Reshaping a nanobody against a DUF7673 domain-containing protein

A valine on a helix of the target, a DUF7673 domain-containing protein, offers a small hydrophobic knob that all three binding loops (CDRs) of the starting nanobody touch. The site continues along the helix and across to a patch of acidic residues.

Target sequence: MSAALFPSGVEAYGALARLLDVAITDTGQGRRCANFVLAWWNAGQNGGFDLSDLWNVDDRLTSDMTTVFAYVARTPGGTYPVDYRDEIERVIALHRPAAEAA

Starting nanobody: QVQLVESGGGLVQAGGSLRLSCVVSGSVTRVVAVGWYRQAPGKQRELVAAILPRDPLEYVDSVKGRFTISKDNAKKTVYLQMNSLKPEDTADYFCNLKIMNGSYQSVWGQGTQVTVSS

Predicted starting complex, target first:
Amino acid sequence: MSAALFPSGVEAYGALARLLDVAITDTGQGRRCANFVLAWWNAGQNGGFDLSDLWNVDDRLTSDMTTVFAYVARTPGGTYPVDYRDEIERVIALHRPAAEAA
Amino acid sequence: QVQLVESGGGLVQAGGSLRLSCVVSGSVTRVVAVGWYRQAPGKQRELVAAILPRDPLEYVDSVKGRFTISKDNAKKTVYLQMNSLKPEDTADYFCNLKIMNGSYQSVWGQGTQVTVSS
């Protein structure tokens, strides 16, 4: 494996799409992927990401989280996954019940 | 079922130009990314150029200024215009489409060979 370069947008958004596939499930891994994506989307409203969640997801999901994290960290000026708003709203509906959001 | 068909490869002299086409068939709900990759004999497949929905076009450094990726949504076709070709551009070129049709899929074409003679 060559020395790591920061991921391309293609790699990062592929990783995001795979994370969203899991995040829309009502499972423990689904909740942990949701925690990751929603921390990127809006941590102020949806909570941050607890690093202990990395110990409780499959390795492929940890790899995808790492890819997204590196991309976000290294993108000048910052970036948000605005094209995935519909998917993210479904994740919020599943993992952030309205009673807790009030 | 989504399928990709590449065309436009061939033999060209160094300094020449080629235009690759990738025709997409089937229903696509959401495009994550579309791009061109290449693989020379004995080497790993590498990204050449990509289009993302909102982000700028992405190019590998070795082709910047020489290659241009574009698309025609009406024809469901993605293009790679390759100018100032060099022998090191010789490879099989593959179109790749990353989509969310319900769930994530990464779809490849069968490739088209580009050979650049000195």
């Amino acid at each position: 494996m060559s020395a790591a370069l920061f991921p391309s947008g293609v790699e990062a958004y592929g990783a995001l799409a795979r994370l969203l596939d899991v995040a829309i499930t009502d499972t423990g891994q689904g909740r942990r992927c949701a925690n990751f994506v929603l921390a990127w989307w809006n941590a102020g409203q949806n909570g941050g990401f607890d690093l202990s969640d990395l110990w409780n997801v499959d390795d492929r999901l940890t790899s995808d989280m790492t890819t997204v994290f590196a991309y976000v960290a290294r993108t000048p000026g910052g970036t948000y996954p605005v094209d995935y708003r519909d998917e993210i709203e479904r994740v919020i509906a599943l993992h952030r019940p309205a009673a807790e959001a009030a | 079922q989504v399928q990709l068909v590449e065309s436009g490869g061939g033999l060209v002299q160094a300094g020449g130009s080629l235009r690759l086409s990738c025709v997409v068939s089937g229903s696509v709900t959401r495009v994550v990314a579309v791009g061109w990759y290449r693989q020379a004999p004995g080497k790993q497949r590498e990204l050449v150029a990509a289009i993302l929905p909102r982000d700028p076009l992405e190019y590998v450094d070795s082709v910047k200024g020489r290659f241009t990726i574009s698309k025609d949504n009406a024809k469901k076709t993605v293009y790679l215009q390759m100018n100032s070709l060099k022998p090191e551009d010789t490879a099989d070129y593959f179109c790749n489409l990353k989509i969310m049709n319900g769930s994530y899929q990464s779809v490849w074409g069968q490739g088209t060979q580009v050979t650049v003679s000195s």

Numbering is sequential along each chain and follows no antibody scheme. The valine is target V10, and the acidic patch is target D83 and E87. All structures and binding changes here are computational predictions, not observations. Each candidate makes one swap in the parent sequence, the best design so far, and replaces it only if it does better.

The first candidate, P56R in CDR2, is predicted to boost binding. The proline has no stable contact with the target, while the arginine grazes target Y13 and D83. Binder L47 also gains contact with target V10, and binder P53 with target D83. Positive charge near the aspartate plausibly helps, and R56 enters the parent sequence.

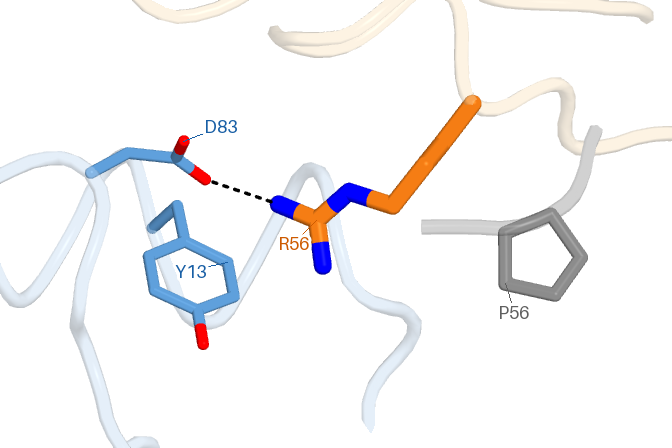
P56R beside target Y13 and D83, with the old side chain gray, the new one orange and target residues blue. The close-ups each come from a single predicted structure, whose polar contacts are dashed; the text counts only contacts that most of the models share.

With Y104F in CDR3, the modelled interface deteriorates sharply. The tyrosine rests against target A17 and R18 and hydrogen-bonds to R18. Phenylalanine keeps the packing, adding target G14 and a backbone hydrogen bond to D21, but loses the bond to R18. This suggests that the hydroxyl matters more than the added contacts.

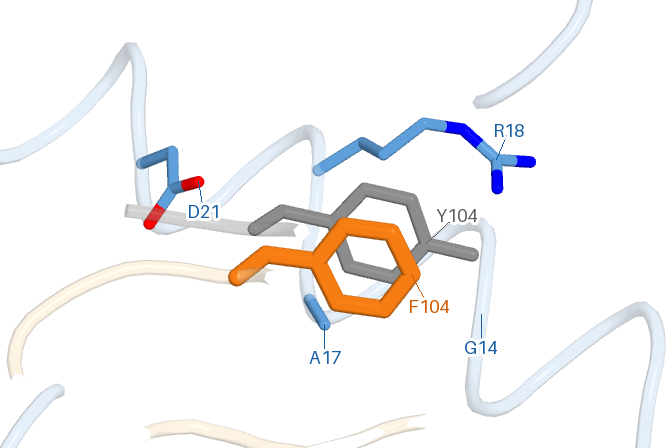
Y104F with target G14, A17, R18 and D21.

P53E in CDR2 is predicted to be tolerated, with little change either way. Both side chains lie against target D83, and the glutamate brings a like charge close to it without evident cost. The parent sequence keeps its proline.

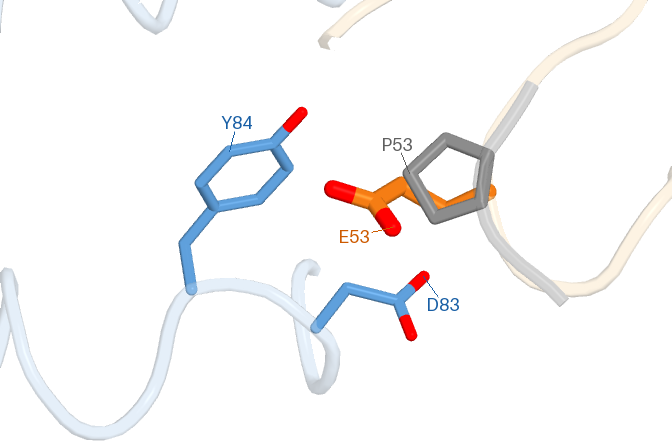
P53E with target D83 and Y84.

E58Y, also in CDR2, is predicted to diminish binding greatly. The glutamate sits against target S8 and G9 and hydrogen-bonds to the backbone of G9 and V10, whereas tyrosine retains only the S8 contact. The start of a helix exposes backbone NH groups, which probably explains the preference for a carboxylate.

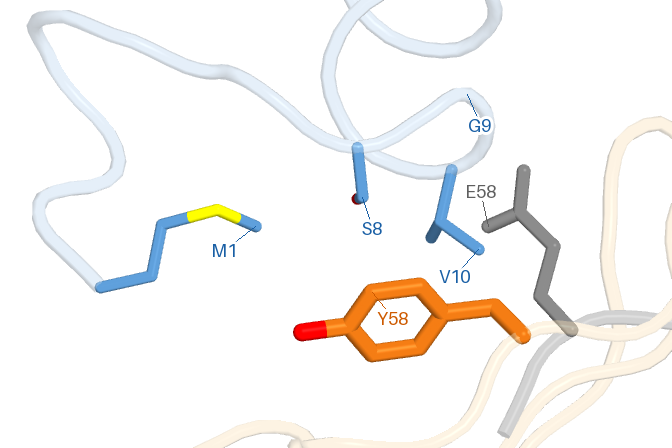
E58Y with target M1, S8, G9 and V10.

In CDR3, M100F is predicted to be highly damaging. Methionine touches target A17, and phenylalanine extends this to L20, D21 and E87. A longer contact list need not mean a better fit: the rigid, nonpolar ring may crowd the two acids or screen them from water.

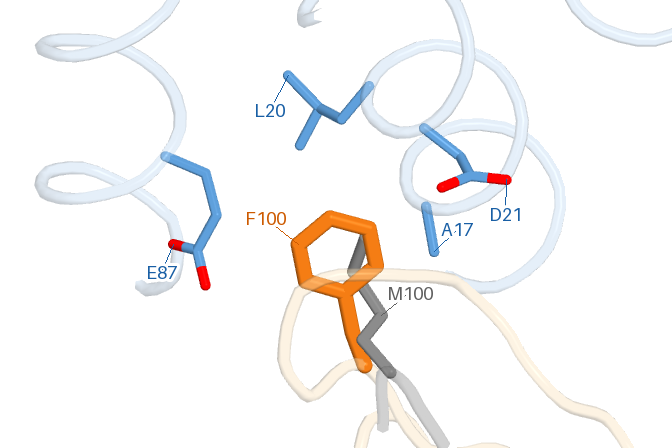
M100F with target A17, L20, D21 and E87.

Under M100E, the modelled interface also deteriorates severely. The contact with target A17 disappears, and the new carboxylate lies near target D21. Lost hydrophobic packing and charge repulsion are the likely costs.

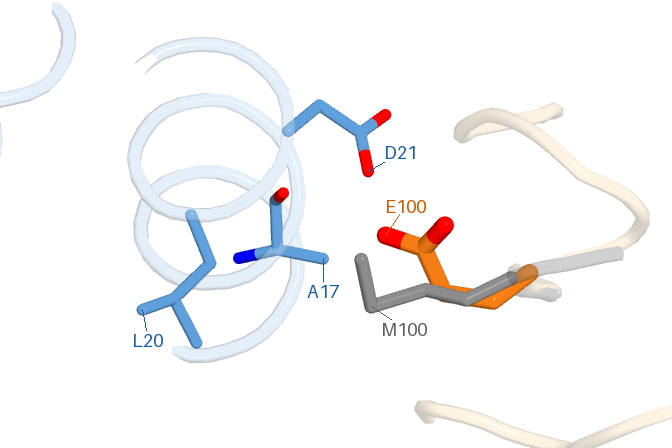
M100E with target A17, L20 and D21.

Y104W is predicted to diminish binding steeply. Tryptophan still covers target A17 and R18 but makes no hydrogen bond to the arginine. As with phenylalanine, an aromatic surface alone seems insufficient.

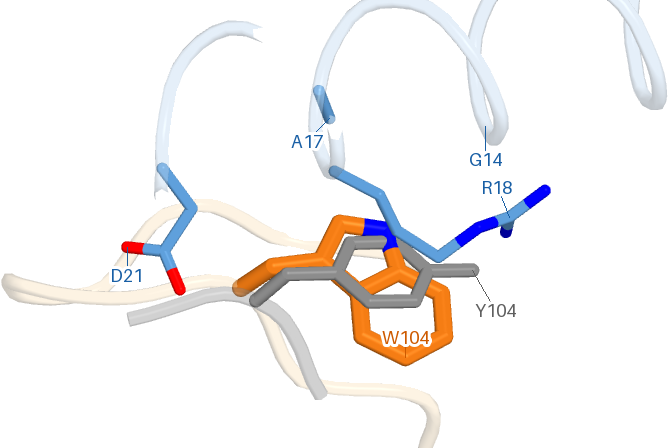
Y104W with target G14, A17, R18 and D21.

At the same position, Y104K is predicted to be very damaging. This candidate cannot be placed reliably on the target, so there are no new contacts to interpret. Lysine lacks both ring and hydroxyl, and might also be repelled by target R18.

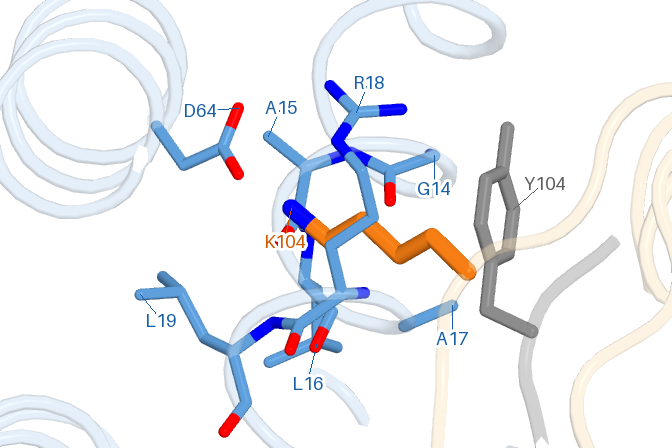
Y104K laid onto the parent's pose, with target residues including G14, A17 and R18.

Back in CDR2, R56T is predicted to diminish binding. Threonine gives up the arginine's light touch on target Y13 and D83, and extra packing elsewhere does not compensate. Neither proline nor threonine holds a target contact, which hints that arginine's reach or charge is useful.

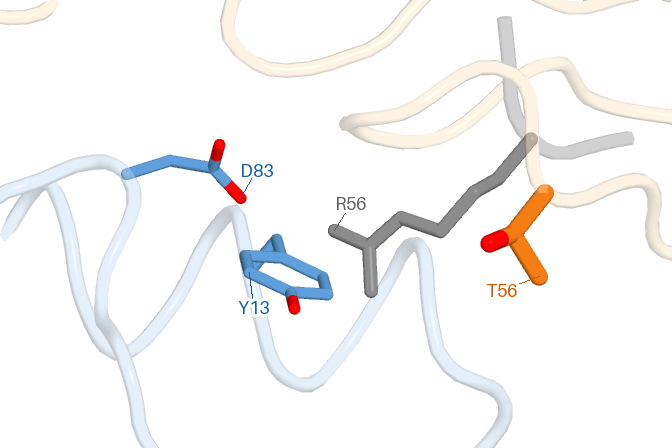
R56T with target Y13 and D83.

With A33G in CDR1, the modelled interface improves. Alanine presses against target V10, while glycine only brushes it. Binder K98 loses its contact with that valine, but binder A50, L52 and Y104 gain contacts with target V10, Y13 and G14, respectively. Removing a methyl group may let the surrounding surface settle closer. G33 joins R56 in the parent sequence.

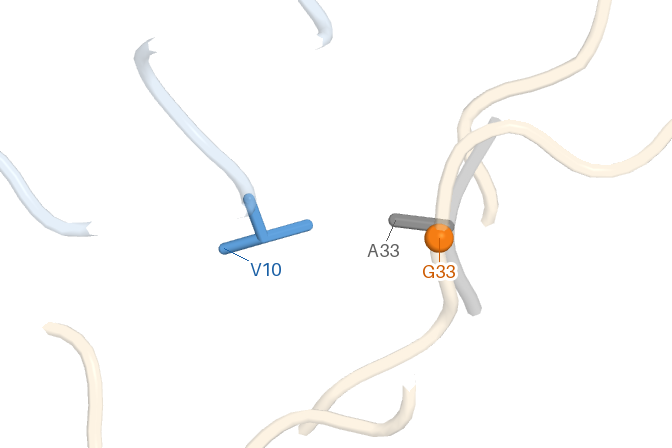
A33G with target V10.

Next door, V32H is predicted to be severely damaging. The valine leans on target Y13, whereas the histidine candidate yields no trustworthy arrangement of the complex. A larger, more polar side chain may fit poorly, though no contacts are available to confirm it.

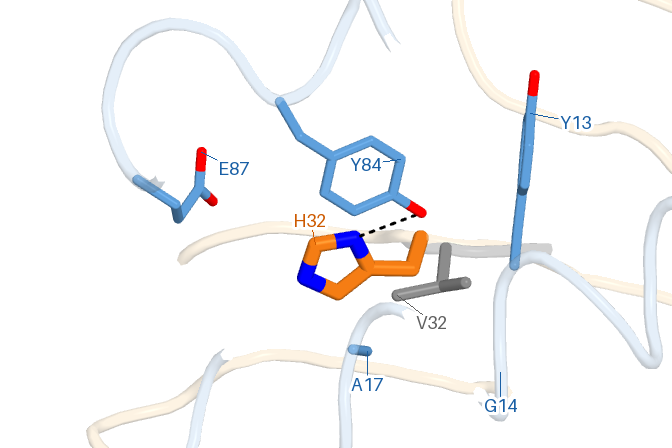
V32H with target Y13, G14, A17, Y84 and E87.

R54V in CDR2 is predicted to diminish binding sharply. The arginine forms a salt bridge with target D83, which the short, uncharged valine hardly reaches. Loss of that charge pair is the simplest explanation.

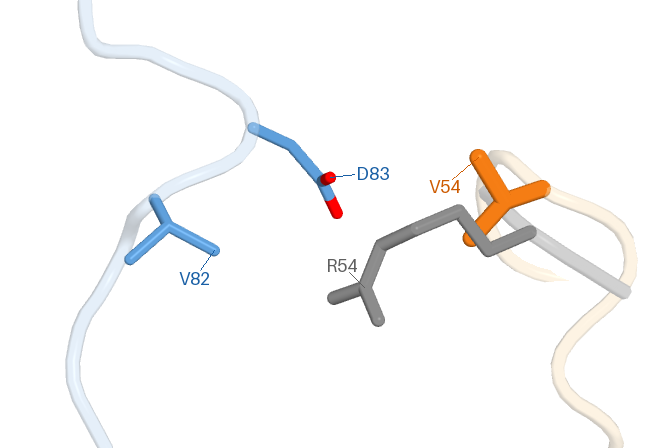
R54V with target V82 and D83.

R30K in CDR1 is predicted to be advantageous. Lysine preserves the hydrogen bond to the backbone of target D83, the packing against Y84 and the salt bridge with E87, and now also lies against E87. Its smaller charged tip may fit this spot more neatly. The parent sequence takes up K30.

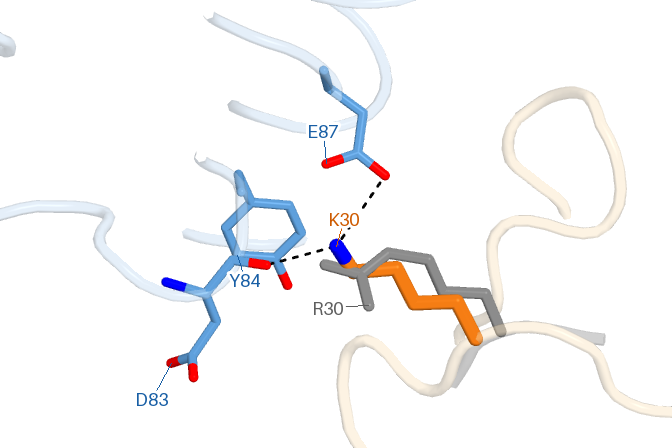
R30K with target D83, Y84 and E87.

With G33M, the modelled interface deteriorates greatly. Where glycine skims target V10, methionine contacts both V10 and Y13. Some neighbours gain contacts, but binder A50, M100 and Y104 lose theirs with target V10, Y84 and G14, respectively. The added bulk may wedge parts of the interface apart.

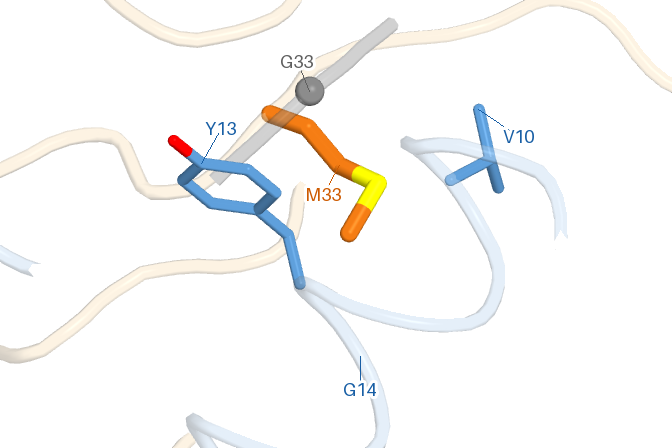
G33M with target V10, Y13 and G14.

G33D is predicted to be strongly damaging. No dependable placement emerges, so any reason is tentative, but aspartate would put both volume and charge beside hydrophobic target V10.

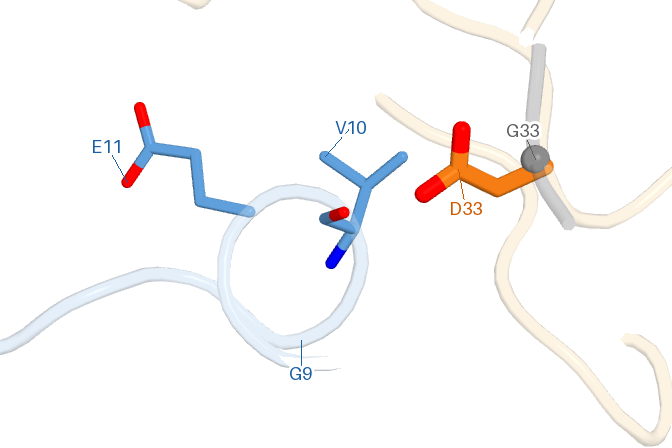
G33D laid onto the parent's pose, with target G9, V10 and E11.

The longer acid, G33E, is likewise predicted to diminish binding greatly. Its position on the target is again unresolved. Glycine outperforms every alternative tried here, consistent with a shortage of room.

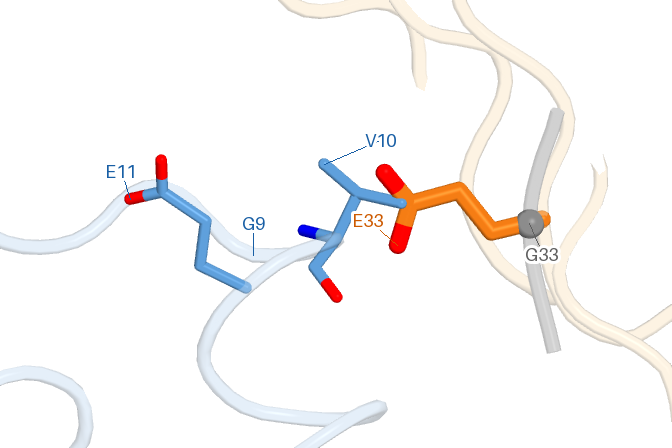
G33E laid onto the parent's pose, with target G9, V10 and E11.

For V32L, the modelled interface deteriorates. Leucine trades valine's contact with target Y13 for one with target Y84, while binder K30 and M100 both lose touch with Y84. The longer side chain appears to displace its neighbours, so valine stays.

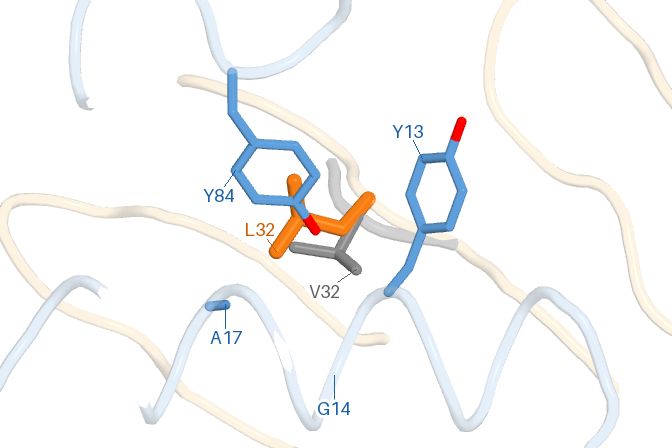
V32L with target Y13, G14, A17 and Y84.

The best design overall carries R30K, A33G and P56R, and is predicted to bind far better than the starting nanobody. Its interface is modelled with confidence, and in this structure binder R56 hydrogen-bonds to target Y71.

Final nanobody: QVQLVESGGGLVQAGGSLRLSCVVSGSVTKVVGVGWYRQAPGKQRELVAAILPRDRLEYVDSVKGRFTISKDNAKKTVYLQMNSLKPEDTADYFCNLKIMNGSYQSVWGQGTQVTVSS

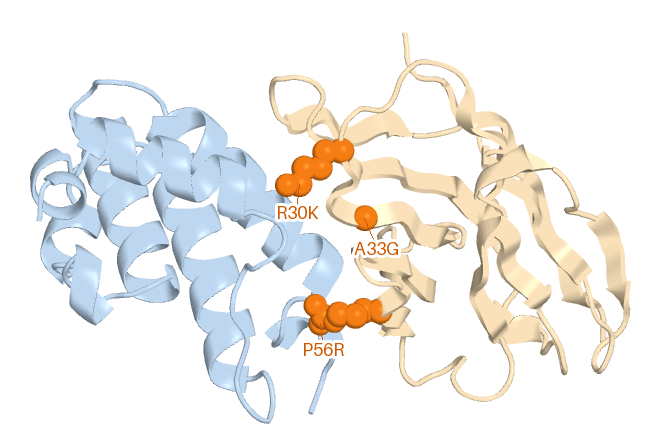
The final complex, with the target pale blue, the binder pale orange and the side chains changed by R30K, A33G and P56R as orange spheres.

Around the target's acidic patch, the predictions favor positive binder side chains: lysine at 30 for target E87, arginine at 54 for target D83, and another arginine nearby at 56. Along the target helix they favor specific hydrogen bonds, from glutamate at binder 58 to the backbone of G9 and V10, and from tyrosine at binder 104 to R18.

Between these polar anchors, the predictions favor a close, uncrowded fit. Glycine at binder 33 leaves space while binder L47, A50 and L52 surround target V10, valine at binder 32 meets target Y13, and methionine at binder 100 spans target A17 and Y84. The swaps to avoid are those that add bulk or negative charge at 33 or 100, enlarge 32, or surrender the polar bonds at 54, 58 and 104, even when the replacement touches more of the target.